Recognition of chromosome 15 open reading frame 40 by an antibody Fv

The target was the protein encoded by chromosome 15 open reading frame 40, from a bilaterian animal, or possibly one domain of it. Its site combined short strands and their adjoining loops with the beginning of a helix near the C-terminus.

Target sequence: MPKKAGAASKGKNQSKEPERVPLPLGPVAVDAKGCVTIAIHAKPGSKQSAVTDLTSEAVNIAIAAPPTEGEANTELCRYLSKVLELRKSDVVLDKGGKSREKVVKLLASTTPEEILEKLKKEAEKE

Starting Fv: VH: QVQLVQSGAEVKKPGASVKVSCKASGYTFDDFGLNWMRQAPGQGLEWMGWIITDVGKGTYADKFQGRVTFTLDTSISTAYMELSRLRSDDTAVYYCARFAEPGYLPFLYWGQGTLVTVSS VL: DVVMTQSPLSLPVTLGQPASISCRSSQSLVLSNGNTYLHWYLQKPGQSPQLLIYLVSNRASGVPDRFSGSGSGTDFTLKISRVEAEDVGVYYCMQAFSLPHTFGQGTKLEIK

Computed backbone of the complex, before any changes:
Amino acid sequence: MPKKAGAASKGKNQSKEPERVPLPLGPVAVDAKGCVTIAIHAKPGSKQSAVTDLTSEAVNIAIAAPPTEGEANTELCRYLSKVLELRKSDVVLDKGGKSREKVVKLLASTTPEEILEKLKKEAEKE
Amino acid sequence: QVQLVQSGAEVKKPGASVKVSCKASGYTFDDFGLNWMRQAPGQGLEWMGWIITDVGKGTYADKFQGRVTFTLDTSISTAYMELSRLRSDDTAVYYCARFAEPGYLPFLYWGQGTLVTVSS
Amino acid sequence: DVVMTQSPLSLPVTLGQPASISCRSSQSLVLSNGNTYLHWYLQKPGQSPQLLIYLVSNRASGVPDRFSGSGSGTDFTLKISRVEAEDVGVYYCMQAFSLPHTFGQGTKLEIK
Repeated sequence: MPKKAGAASKGKNQSKEPERVPLPLGPVAVDAKGCVTIAIHAKPGSKQSAVTDLTSEAVNIAIAAPPTEGEANTELCRYLSKVLELRKSDVVLDKGGKSREKVVKLLASTTPEEILEKLKKEAEKE
Repeated sequence: QVQLVQSGAEVKKPGASVKVSCKASGYTFDDFGLNWMRQAPGQGLEWMGWIITDVGKGTYADKFQGRVTFTLDTSISTAYMELSRLRSDDTAVYYCARFAEPGYLPFLYWGQGTLVTVSS
Repeated sequence: DVVMTQSPLSLPVTLGQPASISCRSSQSLVLSNGNTYLHWYLQKPGQSPQLLIYLVSNRASGVPDRFSGSGSGTDFTLKISRVEAEDVGVYYCMQAFSLPHTFGQGTKLEIK
């Protein structure tokens, strides 16, 4: 008799059963604290800080600072505070201090829609 | 096991203030924001605002701006809501509630509620 | 503020029969990434509210599959395929799209 292992995998599977996965919210999301967060792919060592592109997973940002951790992180937060029209103290690096894949958290009363609009508008500049 | 345990019922006169506590357990307090709602007797739910627990920054609905303050004592995993210049229409059950996992903003865990009665 | 309007406000239902609750928002709740920030809560008699459905149609953990949510834009529906005695209580929709977050007036479900 042929085995029916494929049929048994569907209701009660351990690691193989499809689980309900939270819907992806793109590069701009809300965390468990209620704060808006931004996933960033960083490129230090650029001539000018700029939002270069928005993908489904990250906002690509050129950073006008050397690729040293402290200088690049400081310039990223300063640049975003200007683009997003927020106080510098409301733009904090949440994750990725030593990585080009970073997450910035916003300590402000705002929404993902407002932030996405500002980032898209910035990416469209010449 | 996540729990939010609130302080007991209070009776106040108009013009006074009330401070309701919400003690959290079963999770890392700073990881989740806390929201405050109220429900007048026989009425629906009303959102009052929330606090970002790791930095202690409160956001308030306009209706309550200037009368409500959210504070924290992180050493005992406790949040507080203080409502001042009480009026009879502030009589309600007050709830604290925690956000669920990131990205959705639903209120997953709720305190048991605190009845505040304002009698003139 | 976004106004959330529920109907009916009182819903007597026979055990085992379906129930349907409507919720309308004064503006679209759809974020530009396609997500719709509409949640449903049940407040059973003498209890705190509990999350039932999030993001229009997703059941919270432990919620029976007889509950379903649907809708888009400004019009949303909660359905119970077969009402049980434990379903008695007040149902609220809530928008989390904008601040302040706002609830519908509530729909009181009773067994007749």

All structures and outcomes were computed rather than measured, with each change judged by the quality of the interface in a predicted complex. Numbering runs sequentially along each chain and follows no antibody scheme.

At the outset, the heavy chain surrounded the target's turn from A32 to G34 and formed salt bridges to target K33, K105 and D90. The light chain's CDR-L1 met the helix at target P112 and E113. Each round altered the best design so far, called the template, and was compared with it.

1. Heavy F32A with light S32K was computed to be unfavorable, and the starting design remained the template. Heavy F32, in CDR-H1, had rested against target A32, while light S32 had hydrogen-bonded to target E113. The variant could not be placed reliably, so its contacts were unknown. Alanine offers much less packing surface than phenylalanine, and lysine replaces a compact hydroxyl with a long, charged arm; either could have been responsible.

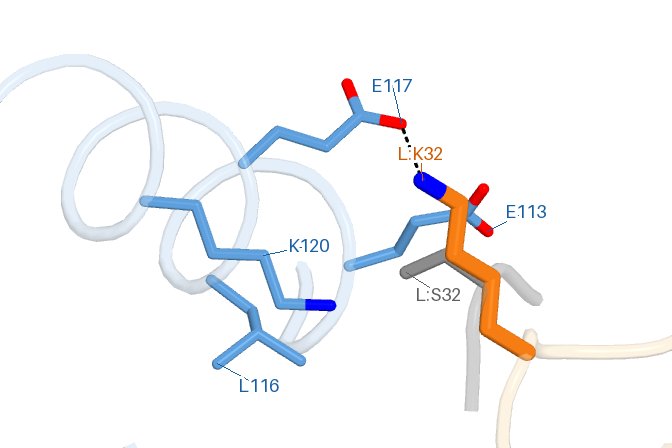
Light S32K near target E113, L116, E117 and K120, with the old side chain in gray, the new one in orange and target residues in blue. Only one of the repeated predictions is pictured each time, with dashes for its possible hydrogen bonds; the text follows the consensus of the predictions, so the two can differ.

2. With heavy F99A, predicted affinity fell sharply, and the change was discarded. The phenylalanine, in CDR-H3, had lain against target K33 and G34, and without it no dependable binding arrangement emerged. Glycine leaves a turn's backbone exposed to a flat ring, and a methyl group was probably too small to cover that surface.

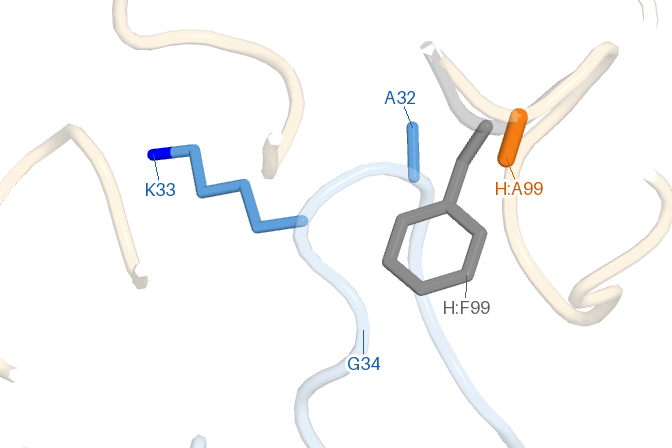
Heavy F99A beside target A32, K33 and G34.

3. Heavy F99Y left predicted affinity about level and was not adopted. Tyrosine covered target K33 and G34 as phenylalanine had, although the Fv shifted and light N33 lost its hydrogen bond to the backbone of target L25. Together with the alanine result, this suggested that the ring mattered here and that an added hydroxyl brought no net benefit.

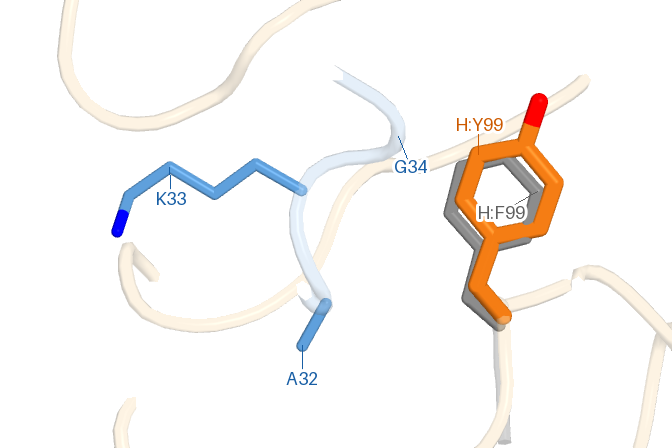
Heavy F99Y with target A32, K33 and G34.

4. Heavy G103L and Y104F came out far behind in the prediction and were dropped. In the template's CDR-H3, G103 had made a backbone-to-backbone hydrogen bond with target V30, while Y104 had touched target P22 and bonded to the backbone of target L23. The variant's position was uncertain. Leucine may have crowded the close approach that glycine allowed, but loss of the tyrosine hydroxyl could also have contributed.

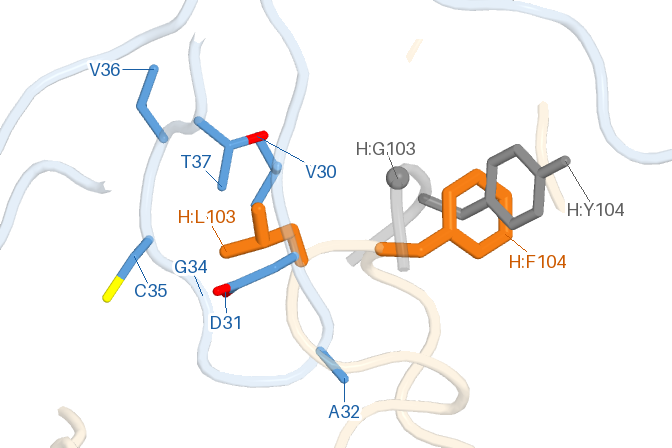
Heavy G103L and Y104F alongside target V30, D31, A32 and G34 to T37.

5. The predicted effect of heavy F32I with heavy K57L was strongly negative, so the template stood. Heavy F32 had contacted target A32. Heavy K57, in CDR-H2, had paired with target D90 and hydrogen-bonded to the backbone of target L107, despite lying near the positive target R87. No trustworthy complex was obtained. Leucine would relieve that repulsion but forfeit the polar bonds, plausibly a poor exchange, though its effect could not be separated from losing the F32 ring.

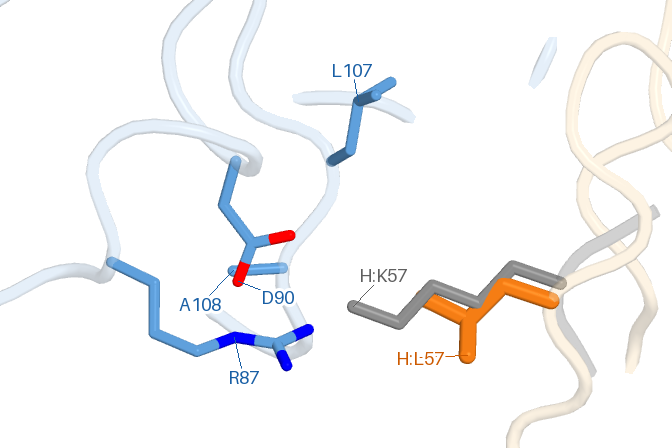
Heavy K57L among target R87, D90, L107 and A108.

6. Predicted affinity was far lower with heavy D54L and L105N, and neither was kept. Heavy D54, in CDR-H2, had formed salt bridges with target K33 and K105, and heavy L105, in CDR-H3, had leaned on target V30. The model found no convincing placement for the variant. Both changes looked chemically mismatched: one withdrew a negative charge from between lysines, and the other offered a short polar amide to a valine.

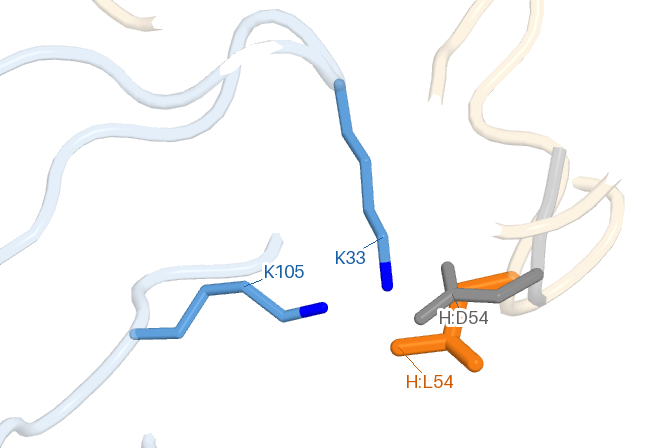
Heavy D54L next to target K33 and K105.

7. Heavy G33R, heavy G103Y and light S32M were computed to be highly unfavorable and were set aside. The heavy-chain glycines had bonded through their backbones to target A32 and V30, respectively, and the light-chain serine to target E113. New contacts could not be assigned with confidence. Large side chains in place of glycine may have held the backbones apart, while methionine lacked serine's hydroxyl.

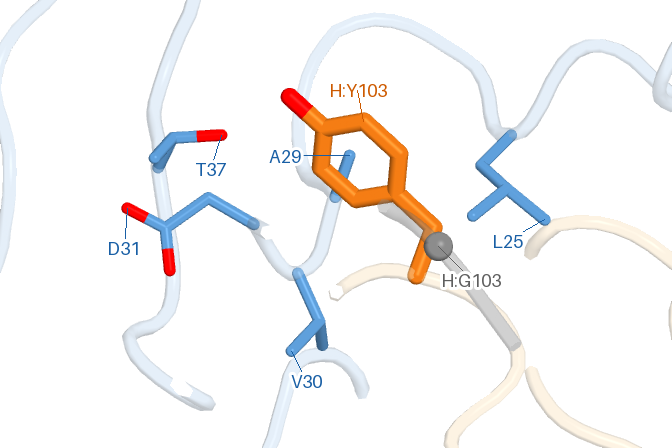
Heavy G103Y near target L25, A29, V30, D31 and T37.

8. With heavy L105R, predicted affinity rose, and this variant became the template. Arginine preserved leucine's contact with target V30 and added a hydrogen bond to the backbone of target G34; heavy I52 also came to rest on target L107. Arginine probably suited the position because its hydrocarbon stem could pack like leucine while its polar tip reached a backbone carbonyl.

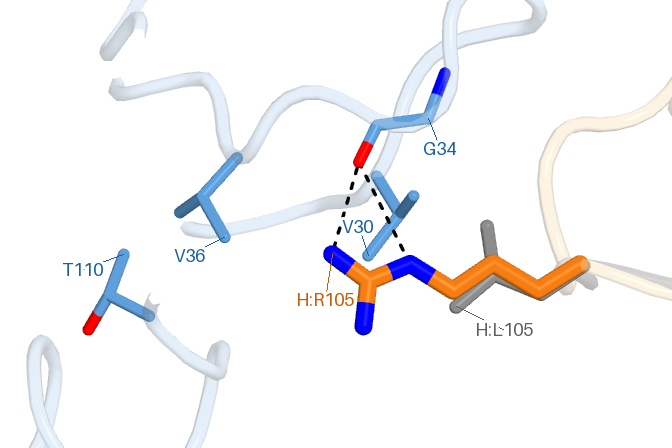
Heavy L105R with target V30, G34, V36 and T110.

9. Heavy D30S, F32S and K57I together lowered predicted affinity greatly and were rejected. Heavy D30 had only grazed target K33, whereas heavy F32 had met target A32 and heavy K57 had bonded to target D90 and L107. The variant had no well-defined orientation. As in round 5, the ring and the lysine were removed together, making them the likelier causes without distinguishing between them.

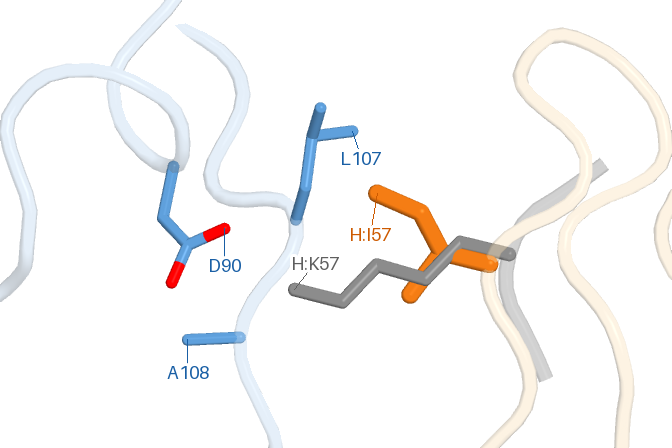
Heavy K57I beside target D90, L107 and A108.

10. Light N33Y and Y37W came out ahead in the prediction, and both were carried forward. In the template, these CDR-L1 positions had made only marginal contact. Light Y33 now spread across target G26, P27, T55, S56 and L116, and light W37 settled against target V30 and P112. Light S32 also gained a hydrogen bond to target K120, and light L99 reached target T111. Broader light-chain packing was the likely explanation, although neither change was tested alone.

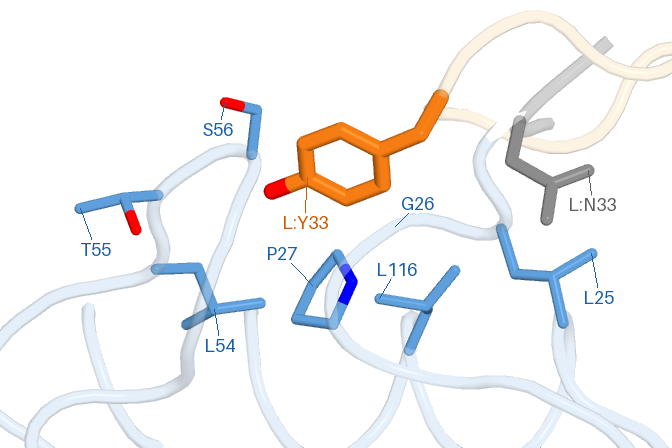
Light N33Y among target L25 to P27, L54 to S56, and L116.

11. For heavy P102G with light N35E and W37Y, the predicted effect was positive, and all three entered the template. Heavy residue 102 went from skimming target V21 to skimming V30. Light residue 35 gave up a hydrogen bond to the backbone of target P24 for a faint contact with L25. The restored light Y37 packed against target V30 and P112, so tryptophan was unnecessary for those contacts. As the Fv shifted, heavy Y104 formed a backbone-to-backbone hydrogen bond with target V30, heavy R105 pressed against target G34 and light S32 against target K120, while light Y33 left target L116. Replacing rigid proline with glycine may have let CDR-H3 resettle, but no single change could be credited.

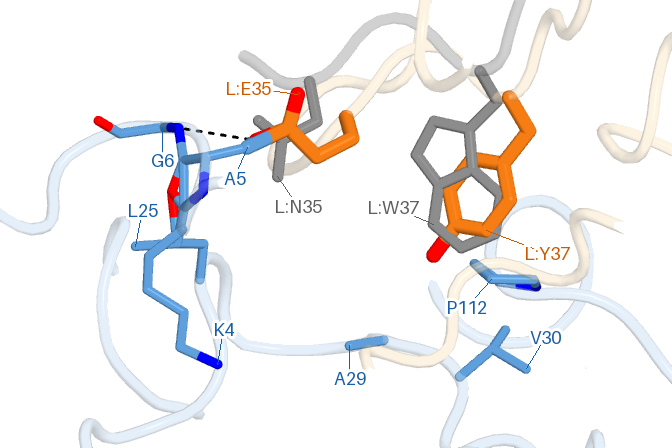
Light W37Y and N35E with target K4 to G6, L25, A29, V30 and P112.

12. Heavy D30T made no appreciable difference to predicted affinity, and the template was retained. Both side chains merely brushed target K33, although light E35 gained packing against target L25. The negative charge at this edge of CDR-H1 appeared dispensable.

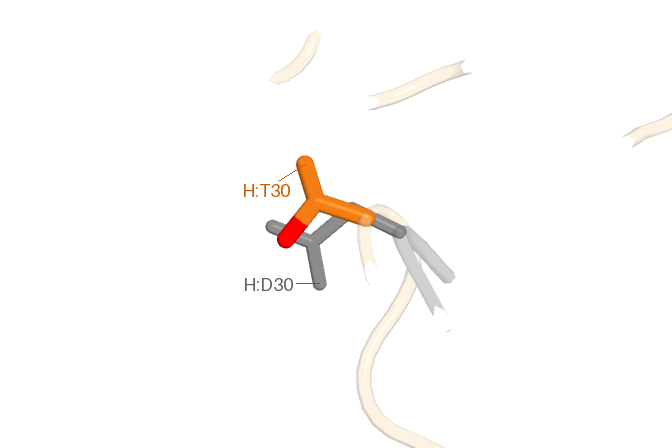
Heavy D30T, with no target residue near enough to be drawn.

13. Predicted affinity fell steeply with heavy G33E, heavy R105Y and light F97M, which were not retained. Heavy G33 had bonded to the backbone of target A32. Heavy R105 had lain against target V30 and G34 and hydrogen-bonded to the backbone at G34 and T110, while light F97, in CDR-L3, had contacted target E113. The modelled complex was too uncertain to interpret. Tyrosine probably could not reproduce arginine's bonding, and glutamate may have crowded the turn, but the individual costs were unresolved.

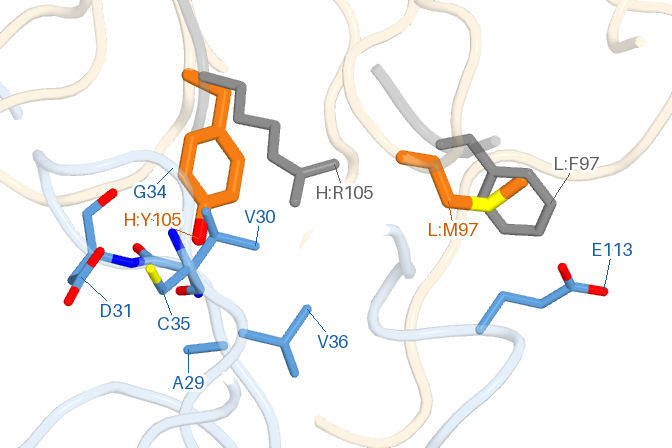
Heavy R105Y and light F97M near target A29 to D31, G34 to V36, and E113.

14. Light F97N and S98W finished behind the template in the prediction and were dropped. Light N97 exchanged the ring's packing against target E113 for a hydrogen bond. Light W98 also lay against E113, whereas the serine had scarcely reached target T111. Elsewhere, light L31 lost its packing with target P112, as did light S32 with target K120. Those losses may have outweighed both the new contacts and the separation of heavy K57 from the like-charged target R87.

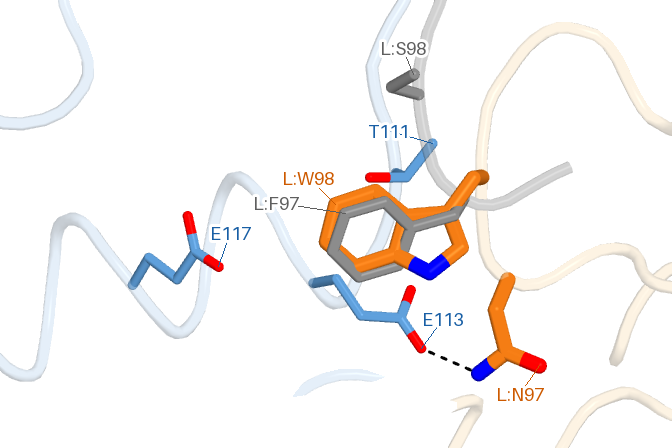
Light F97N and S98W beside target T111, E113 and E117.

15. Light Y54E was computed to be roughly neutral and was not taken forward. This framework tyrosine had no consistent contact with the target. Glutamate just reached target R20, and light E35 picked up contact with target L23. The opposite charges formed no salt bridge, and their approach was probably too loose to matter.

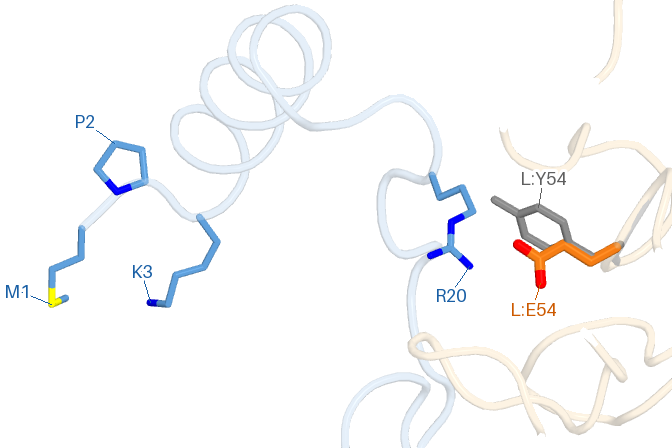
Light Y54E with target M1, P2, K3 and R20.

16. With heavy D30T and E101P, predicted affinity was essentially unchanged, and the template stayed. Before and after, these positions had only glancing contact with target K33 and A32, respectively. Light S32 lost its packing against target K120 without evident net cost. Neither acidic side chain seemed to contribute much to recognition.

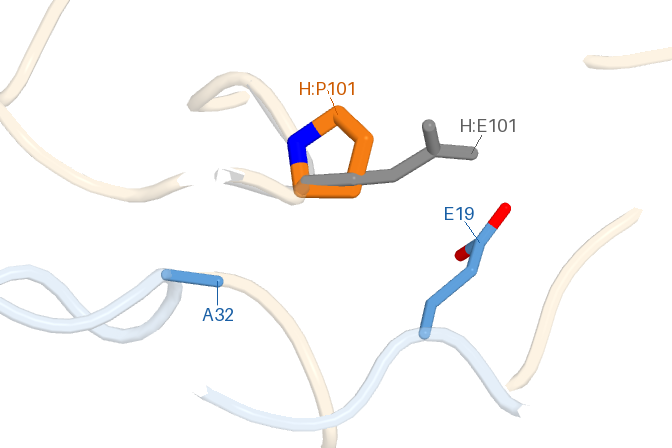
Heavy E101P near target E19 and A32.

17. Light S32E and Y33L came out about even in the prediction and did not displace the template. Glutamate replaced serine's hydrogen bond and packing at target K120 with a salt bridge. Leucine still covered target P27, L54 and S56, but lost tyrosine's contact with T55 and its hydrogen bond to the L54 backbone. Light Y54 also gained contact with target K3. Gains and losses may have cancelled, or each change may have mattered little.

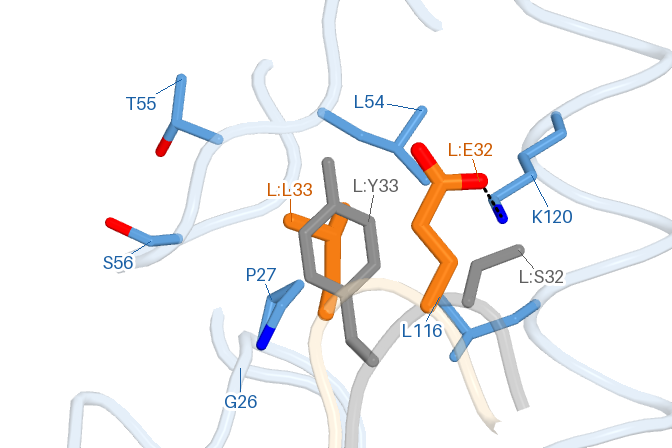
Light S32E and Y33L among target G26, P27, L54 to S56, L116 and K120.

The best design overall was the template from round 11, which differed from the start by heavy P102G and L105R and light N33Y and N35E. Its predicted affinity was far higher than that of the starting Fv, although confidence in the modelled interface was only moderate.

Final Fv: VH: QVQLVQSGAEVKKPGASVKVSCKASGYTFDDFGLNWMRQAPGQGLEWMGWIITDVGKGTYADKFQGRVTFTLDTSISTAYMELSRLRSDDTAVYYCARFAEGGYRPFLYWGQGTLVTVSS VL: DVVMTQSPLSLPVTLGQPASISCRSSQSLVLSYGETYLHWYLQKPGQSPQLLIYLVSNRASGVPDRFSGSGSGTDFTLKISRVEAEDVGVYYCMQAFSLPHTFGQGTKLEIK

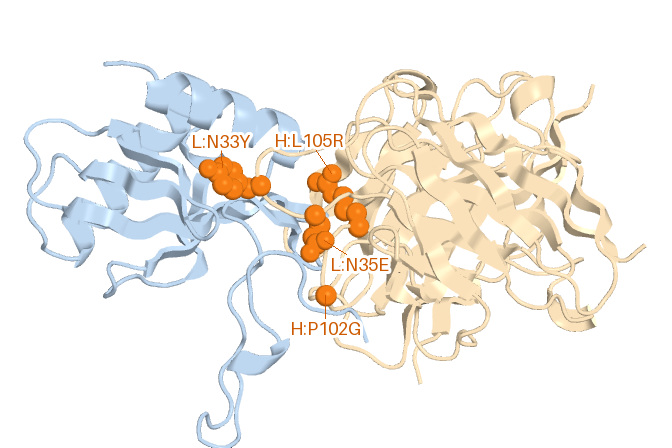
The whole final complex, with the target in pale blue, the binder in pale orange and the side chains that differ from the start as orange spheres.

The predictions favored a binder that held the target's V30 to G34 segment closely, largely through its backbone. Heavy 99 called for an aromatic ring, either phenylalanine or tyrosine. Heavy 105 did best with arginine, which combined packing with backbone hydrogen bonds. These preferences had the firmest support because single changes tested them. Around that core, the favored designs kept glycine at heavy 33 and 103, aromatic residues at heavy 32, 50 and 104, an acid at heavy 54 facing target K33 and K105, and lysine at heavy 57 facing target D90. Evidence for those positions came only from contacts or combined changes, as it did for glycine at heavy 102.

On the light chain, the predictions favored a large packing side chain at 33 against target P27 and L54 to S56, a hydroxyl or acid at 32 near target K120, and aromatic rings at 37 and 97 beside the start of the helix. Peripheral changes at heavy 30 and 101 and light 54 offered little. The changes to avoid, as judged by the predictions, were removal of the heavy 99 ring and combinations that put bulk on the backbone-bonding glycines or replaced the CDR-H2 salt bridges with hydrocarbon.